The target was a Mov34/MPN/PAD-1 family protein from Bacteroidota.

Target sequence: MEIKVNKYTIVIHREPLEILNSFTQNSTKAPESGGIIIGKIIQGQINIIKLSVPTILDKSSRTNFERNKVSAQIILDYEFYNSNGQLTYLGEWHTHPEPFPVPSRTDLQMLKQQFKSNKIMTEFILLLIRGTKGIYLRIMDEEGFQEIKLNCSDLII

Starting minibinder sequence: MKLEVDLPEEDLKILIKELWRMTNEKKVPVTAGSNDGGKYTITLNDKEILEAIKKLVKELKEKNQ

The predicted pose of the binder on its target:
Amino acid sequence: MEIKVNKYTIVIHREPLEILNSFTQNSTKAPESGGIIIGKIIQGQINIIKLSVPTILDKSSRTNFERNKVSAQIILDYEFYNSNGQLTYLGEWHTHPEPFPVPSRTDLQMLKQQFKSNKIMTEFILLLIRGTKGIYLRIMDEEGFQEIKLNCSDLII
Amino acid sequence: MKLEVDLPEEDLKILIKELWRMTNEKKVPVTAGSNDGGKYTITLNDKEILEAIKKLVKELKEKNQ
């Protein structure tokens, strides 16, 4: 799936879309889930190739997800090694229980911190939030942030 | 399907890596959580992966004895 956001073209591969759907909070008891976005830049296009899934060390509730930094690094190192250095960290994903999600202040603060920490590796950072009926996508760079809101019907299989 | 896991952190790192390898290769979603009592639960819907993880957990426990 190809998405254009200002100067960026984002290509979301099928597997990430399947992961987002698998963790959607479709019941009142479903916990918030999340992880890291893994991919690469191909000809100036941002390719989202994999999402990590919750690990045994992560913490979650209905409305909160706290990924473990060590477990995320284990997954990232695995993918980096097995791709001969081609797959890298692109950002963060998580689920929200509401239909059409917007990031919380905590989400935005986390993203700003990750952008500062990851600036040497890439010029941007991504945030994906899966609601029950839509997806929120944000990209942050030196100029600030660009955002797009997608309905689930806009995610053609 | 659920598996409770009670292992030291270094062994949990091994488990996380192997679980990621197997579930990512087969694209199997997994849910994991911790209890306040320091025990962890793994939930997934793949019998072969679950059995492989059970064997790994057993081997890690025997190494620590």

All structures and changes in binding described here were predicted by computer, and none was measured in the lab.

Trial 1 paired I16L with K17S, and computed binding went down sharply. In the starting design, both residues lay on the binder's first helix, where I16 nestled among target T55, I56, L57 and S71, and K17 leaned on target I74. The variant could not be placed reliably, so its contacts were unknown. Leucine has the same volume as isoleucine but branches farther from the backbone, which may have spoiled the fit. Serine lacks lysine's long hydrocarbon stem and is less favorable in a helix. Either mutation could have caused the drop, and the starting design remained the incumbent, the best design so far.

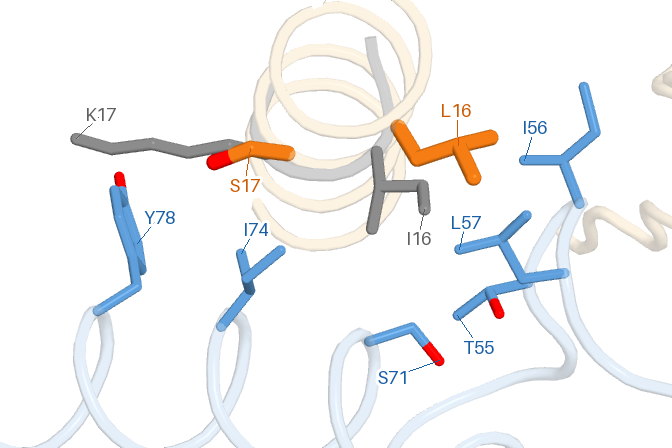
Binder mutations I16L and K17S are laid onto the earlier pose near target T55, I56, L57, S71 and I74, with old side chains in gray, new ones in orange and target residues in blue. In every panel, a dashed line is a polar contact in that particular model; the text goes by what most predictions agree on, which may be fewer bonds.

In trial 2, K17H and P29F left computed binding about where it was. Histidine kept the helix's contact with target I74 and also reached Y78. In a binder loop, P29 had no consistent partner, whereas phenylalanine lay against target I19 and S22. Meanwhile, binder W20 lost touch with target V53. The added contacts brought no net predicted benefit, and neither mutation was kept.

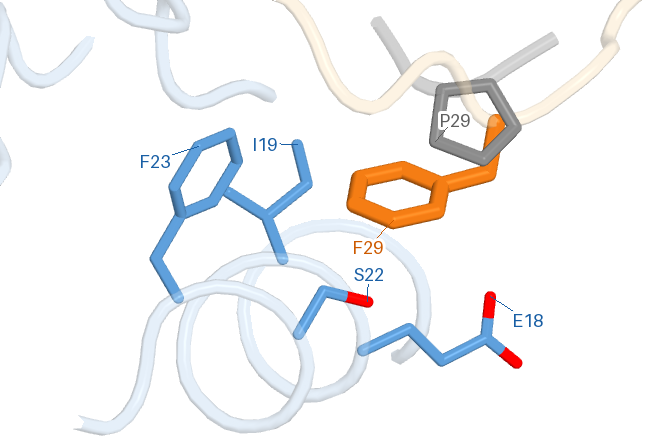
Binder mutation P29F is shown beside target E18, I19, S22 and F23, with the old binder laid onto the new pose.

Trial 3 combined K27H and A32V, with no appreciable change in predicted binding. The binder's loop residue K27 had formed a salt bridge with target E15, which the shorter, mostly uncharged histidine only grazed. On the binder's second strand, valine retained alanine's contacts with target T55 and I56 and added P54. Elsewhere, binder I16 parted from target I56, and binder W20 from target V53. Gains and losses may have offset one another, and the incumbent stayed.

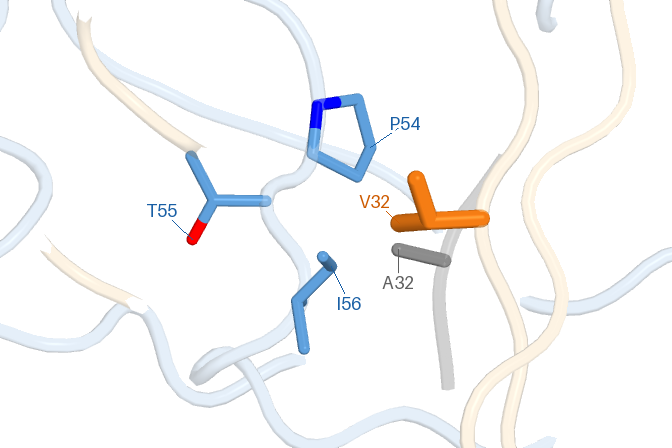
Binder mutation A32V is shown with target P54, T55 and I56.

K13E and K27L, in trial 4, were predicted to diminish binding. Binder K13 had rested on target V70 and I74 from the first helix, while binder K27 had paired with target E15. No dependable pose emerged for the variant. Glutamate shortens the nonpolar stem and reverses the charge, and leucine cannot form a salt bridge, so both were plausible causes. The pair was discarded.

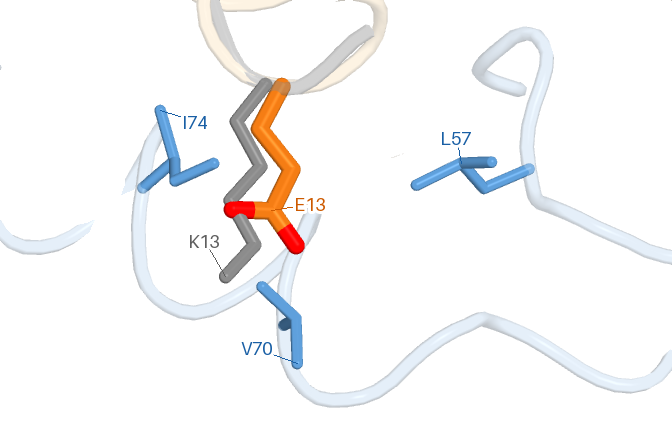
Binder mutation K13E is shown near target L57, V70 and I74.

Trial 5 made the single mutation L12D, and computed binding went down. From the binder's first helix, L12 had covered I56 and L57, neighboring hydrophobic residues in a target loop. Where the aspartate would sit was uncertain, but pressing a carboxylate against such a surface strips it of water without supplying a polar partner. That cost, together with the lost packing, probably explained the result. Leucine was retained.

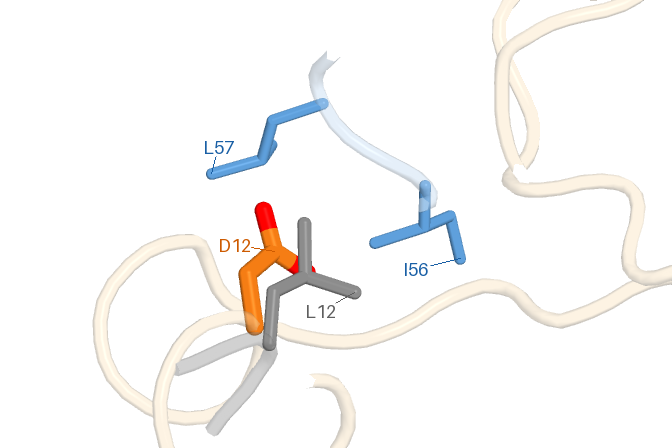
Binder mutation L12D is laid onto the earlier pose beside target I56 and L57.

With A32K in trial 6, computed binding held roughly steady. Alanine had touched target T55 and I56, whereas lysine ran along I56 and D58 and donated a hydrogen bond to the D58 backbone. In this pose there seemed to be room for a long, flexible side chain, but a surface hydrogen bond competes with water and often earns little. The mutation was not carried forward.

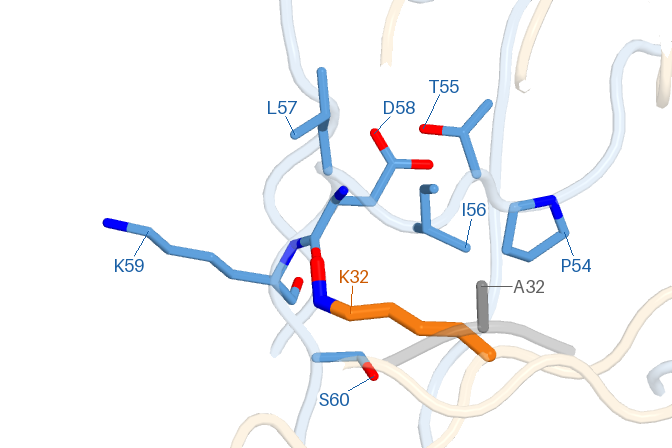
Binder mutation A32K is shown along the target stretch from P54 to S60.

Trial 7 introduced V30R, which was predicted to boost binding. Valine, in a binder loop, had contacted target V53. Arginine preserved that contact and formed a salt bridge with target E15, although it also came near the positive charge of target K50. Binder K27 gave up its own bridge to E15, and binder W20 lost target V53.

The binder's second strand changed partners too: A32 left target T55 and met target F23, and G33 formed a backbone-to-backbone hydrogen bond with target P54. The benefit may therefore have come from the reseated strand as well as the new charge pair. The V30R design became the incumbent.

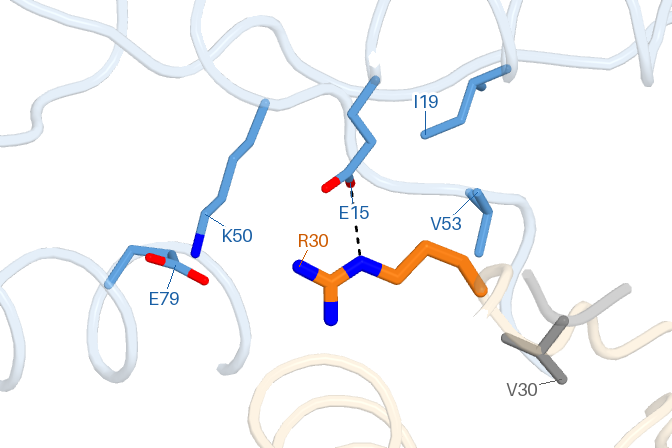
Binder mutation V30R is shown among target E15, I19, K50, V53 and E79, with the old binder laid onto the new pose.

In trial 8, G33T sent computed binding down relative to the new incumbent. Glycine's backbone hydrogen bond to target P54 disappeared, and threonine merely brushed target I56. Binder A32 also lost target F23. Binder R30 was no longer close to target K50, but any relief from repulsion did not compensate. A branched side chain probably kept the strand from approaching as closely as glycine allowed, and G33 stayed.

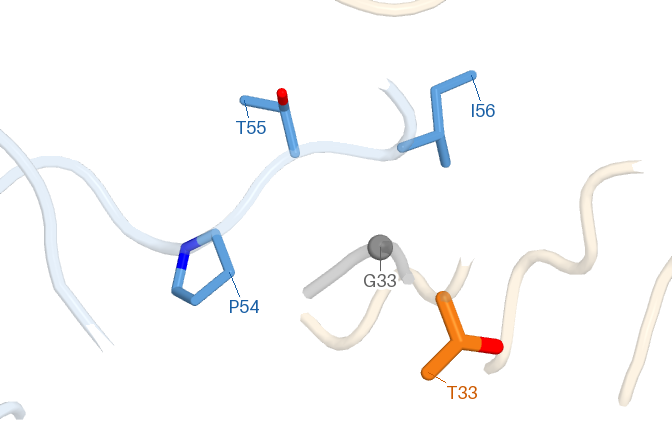
Binder mutation G33T is shown next to target P54, T55 and I56.

Trial 9 joined K13E to I42K, and computed binding fell steeply. Binder K13 had lain across target V70 and I74, while I42, on the binder's third strand, had only skimmed target I56. The variant's placement was too uncertain to interpret. Lysine at position 42 might have disturbed the binder's own hydrophobic packing. K13E had now appeared in two unfavorable pairs, which made it suspect without isolating its effect. Neither mutation was adopted.

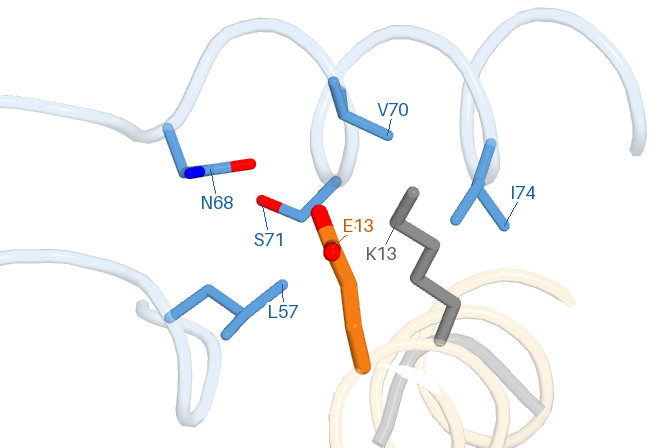
Binder mutation K13E is laid onto the earlier pose near target L57, N68, V70, S71 and I74.

A32R, alone in trial 10, was predicted to diminish binding greatly. The incumbent's A32 sat against target F23, and the arginine variant had no trustworthy pose. Lysine had been tolerated here in trial 6, but that was before V30R, when this position faced target T55 and I56. The reseated strand may have left no room for a long, charged side chain, although arginine's bulkier tip could also have mattered. Alanine was kept.

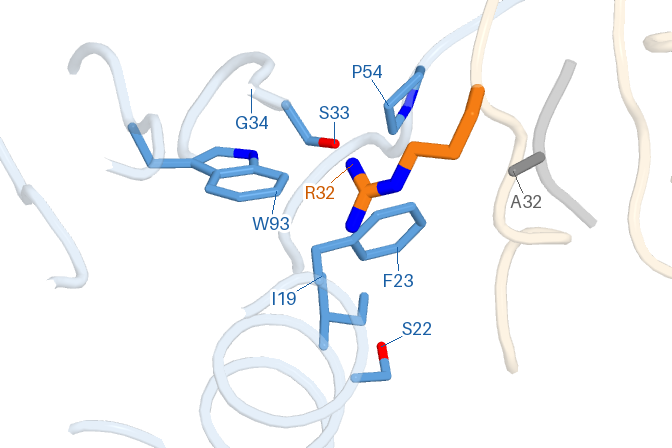
Binder mutation A32R is laid onto the earlier pose among target I19, S22, F23, P54 and W93.

Trial 11 tested I16Y, and computed binding again went far down. Binder I16 had fitted between target loop residues T55, I56 and L57 and target helix residue S71. With tyrosine, the complex could not be modelled with confidence. A large, rigid ring with a polar tip was probably more than this site could accommodate, and the incumbent was unchanged.

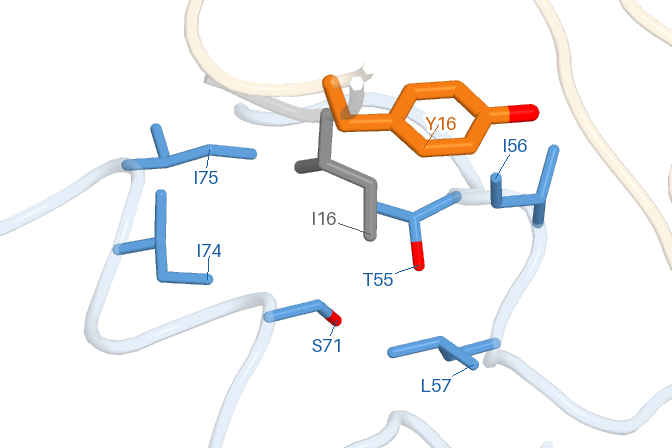
Binder mutation I16Y is laid onto the earlier pose among target T55, I56, L57, S71, I74 and I75.

In trial 12, L12D together with I16V produced a large drop in predicted binding. Binder L12 and I16 had shared the hydrophobic surface of target I56 and L57, and no reliable contacts could be assigned to their replacements. L12D had already been harmful alone, making it a likely contributor. The drop was larger here, but the pair could not reveal what valine would do by itself. The variant was set aside.

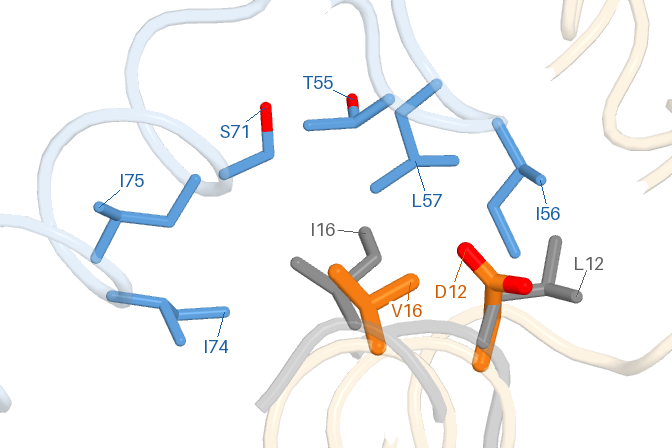
Binder mutations L12D and I16V are laid onto the earlier pose near target T55, I56, L57, S71, I74 and I75.

Trial 13 made two mutations in the binder's first helix, K17R and N24Q, and computed binding went up. Arginine rested on target I74, as lysine had. In the incumbent, N24 had hydrogen-bonded to target K50 and touched Y78, and the longer glutamine kept only the hydrogen bond. Farther away, binder N35 gained a backbone-to-backbone hydrogen bond with target D58, and binder I42 settled against target I56. Binder R30 moved to target S22, leaving E15, V53 and the like-charged K50.

The mutated residues' own contacts did not explain the gain, which may have reflected better seating of the strands. Neither mutation could be credited separately, and both passed into the new incumbent.

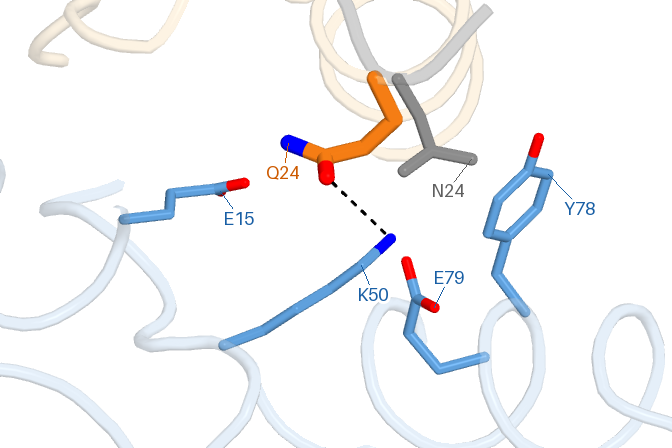
Binder mutation N24Q is shown with target E15, K50, Y78 and E79.

K13R, in trial 14, made little difference to computed binding. Arginine lay on target V70 and I74 just as lysine had, while binder R30 lost its contact with target S22. Both side chains offer a long stem ending in a positive charge, which seemed to make them interchangeable here. The incumbent kept K13.

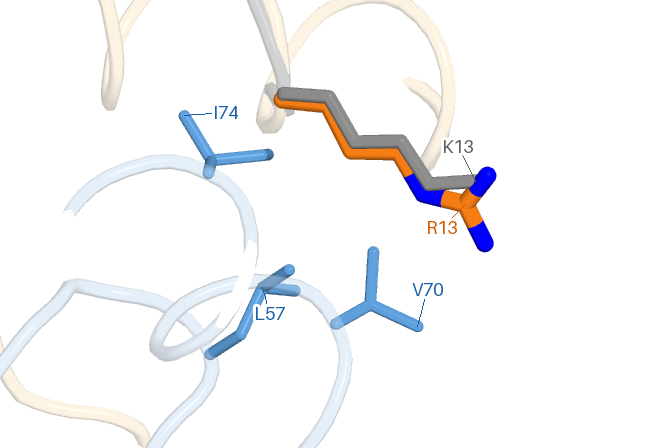
Binder mutation K13R is shown beside target L57, V70 and I74.

Trial 15 applied I16V on its own, and it was predicted to boost binding. Though smaller, valine maintained isoleucine's contacts with target T55, I56, L57 and S71 and added I74. Binder S34 also gained a backbone-to-backbone hydrogen bond with target T55. Valine shares isoleucine's branching next to the backbone, so it may have preserved the fit while letting the binder sit closer. This suggested that L12D had driven the loss in trial 12, although the surrounding sequence had changed since then. The variant became the incumbent.

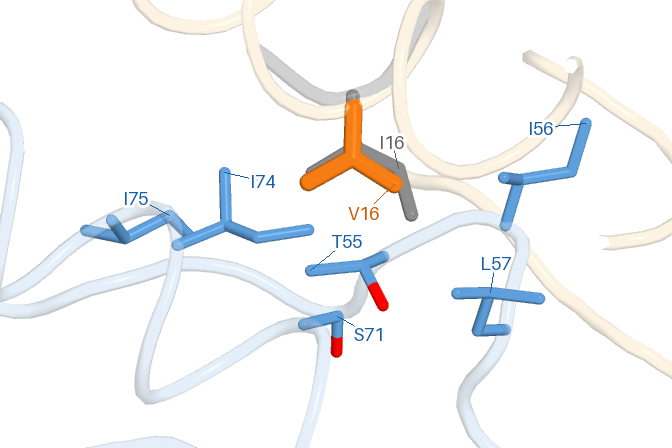
Binder mutation I16V is shown among target T55, I56, L57, S71, I74 and I75.

In trial 16, V5Y and G33R drove computed binding down sharply. Binder V5, in a loop, had no lasting target contact, and tyrosine reached target I56. Arginine at position 33, however, lost the backbone hydrogen bond to target P54 and made only glancing contact with T55, I56 and S60. Binder N35 also lost its packing against target L57 and its backbone bond to D58. As with G33T, adding a side chain appeared to pry the strand away, though a contribution from V5Y could not be excluded. Neither mutation was kept.

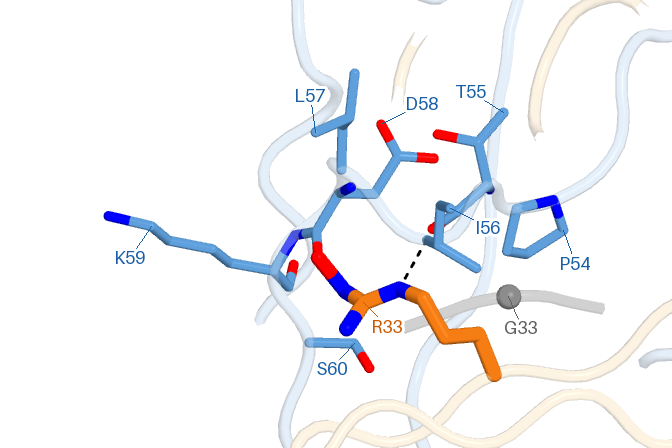
Binder mutation G33R is shown along the target stretch from P54 to S60.

The best design overall came from trial 15. It carried I16V, K17R, N24Q and V30R, and its predicted binding was far better than that of the starting design, with a confidently modelled interface.

Final sequence: MKLEVDLPEEDLKILVRELWRMTQEKKVPRTAGSNDGGKYTITLNDKEILEAIKKLVKELKEKNQ

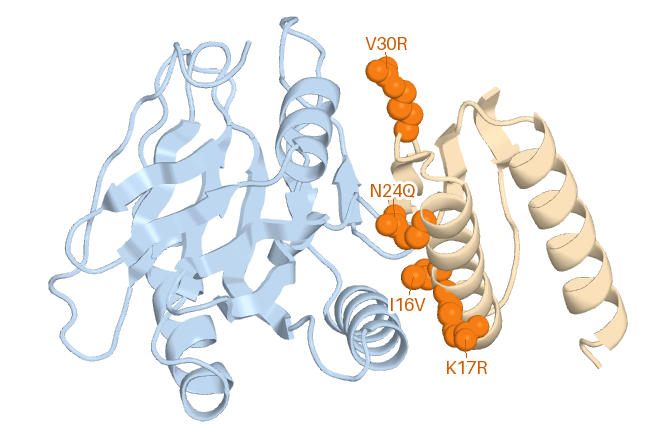
The whole final complex is shown with the target in pale blue, the binder in pale orange and the side chains that differ from the start as orange spheres.

Against this target, the predictions favored a binder helix that covered the hydrophobic loop residues I56 and L57 and the target helix from V70 to E79. On the binder, this meant leucines at 12 and 15, a compact branched residue at 16, preferably valine, and long-stemmed, positive side chains at 13 and 17, though histidine at 17 was tolerated in one pair. Binder W20 lay against target S52, I75 and Y78 and hydrogen-bonded to E79, and binder R21 rested on Y78, but these two, like L15, were never varied. An amide at binder position 24 supplied a hydrogen bond to target K50. Arginine was favored over valine at binder position 30, even though its salt bridge did not persist.

The predictions also favored close backbone pairing between binder residues 33 to 35 and the target stretch from P54 to S60, with glycine at binder position 33, a small alanine at 32 against target F23, and a hydrophobic residue at 42 against target I56. They disfavored aspartate at binder position 12, a bulky ring at 16, arginine at 32 once it faced F23, and the side chains tried in place of G33. Glutamate at 13 and lysine at 42 also looked best avoided, though that evidence came only from paired mutations.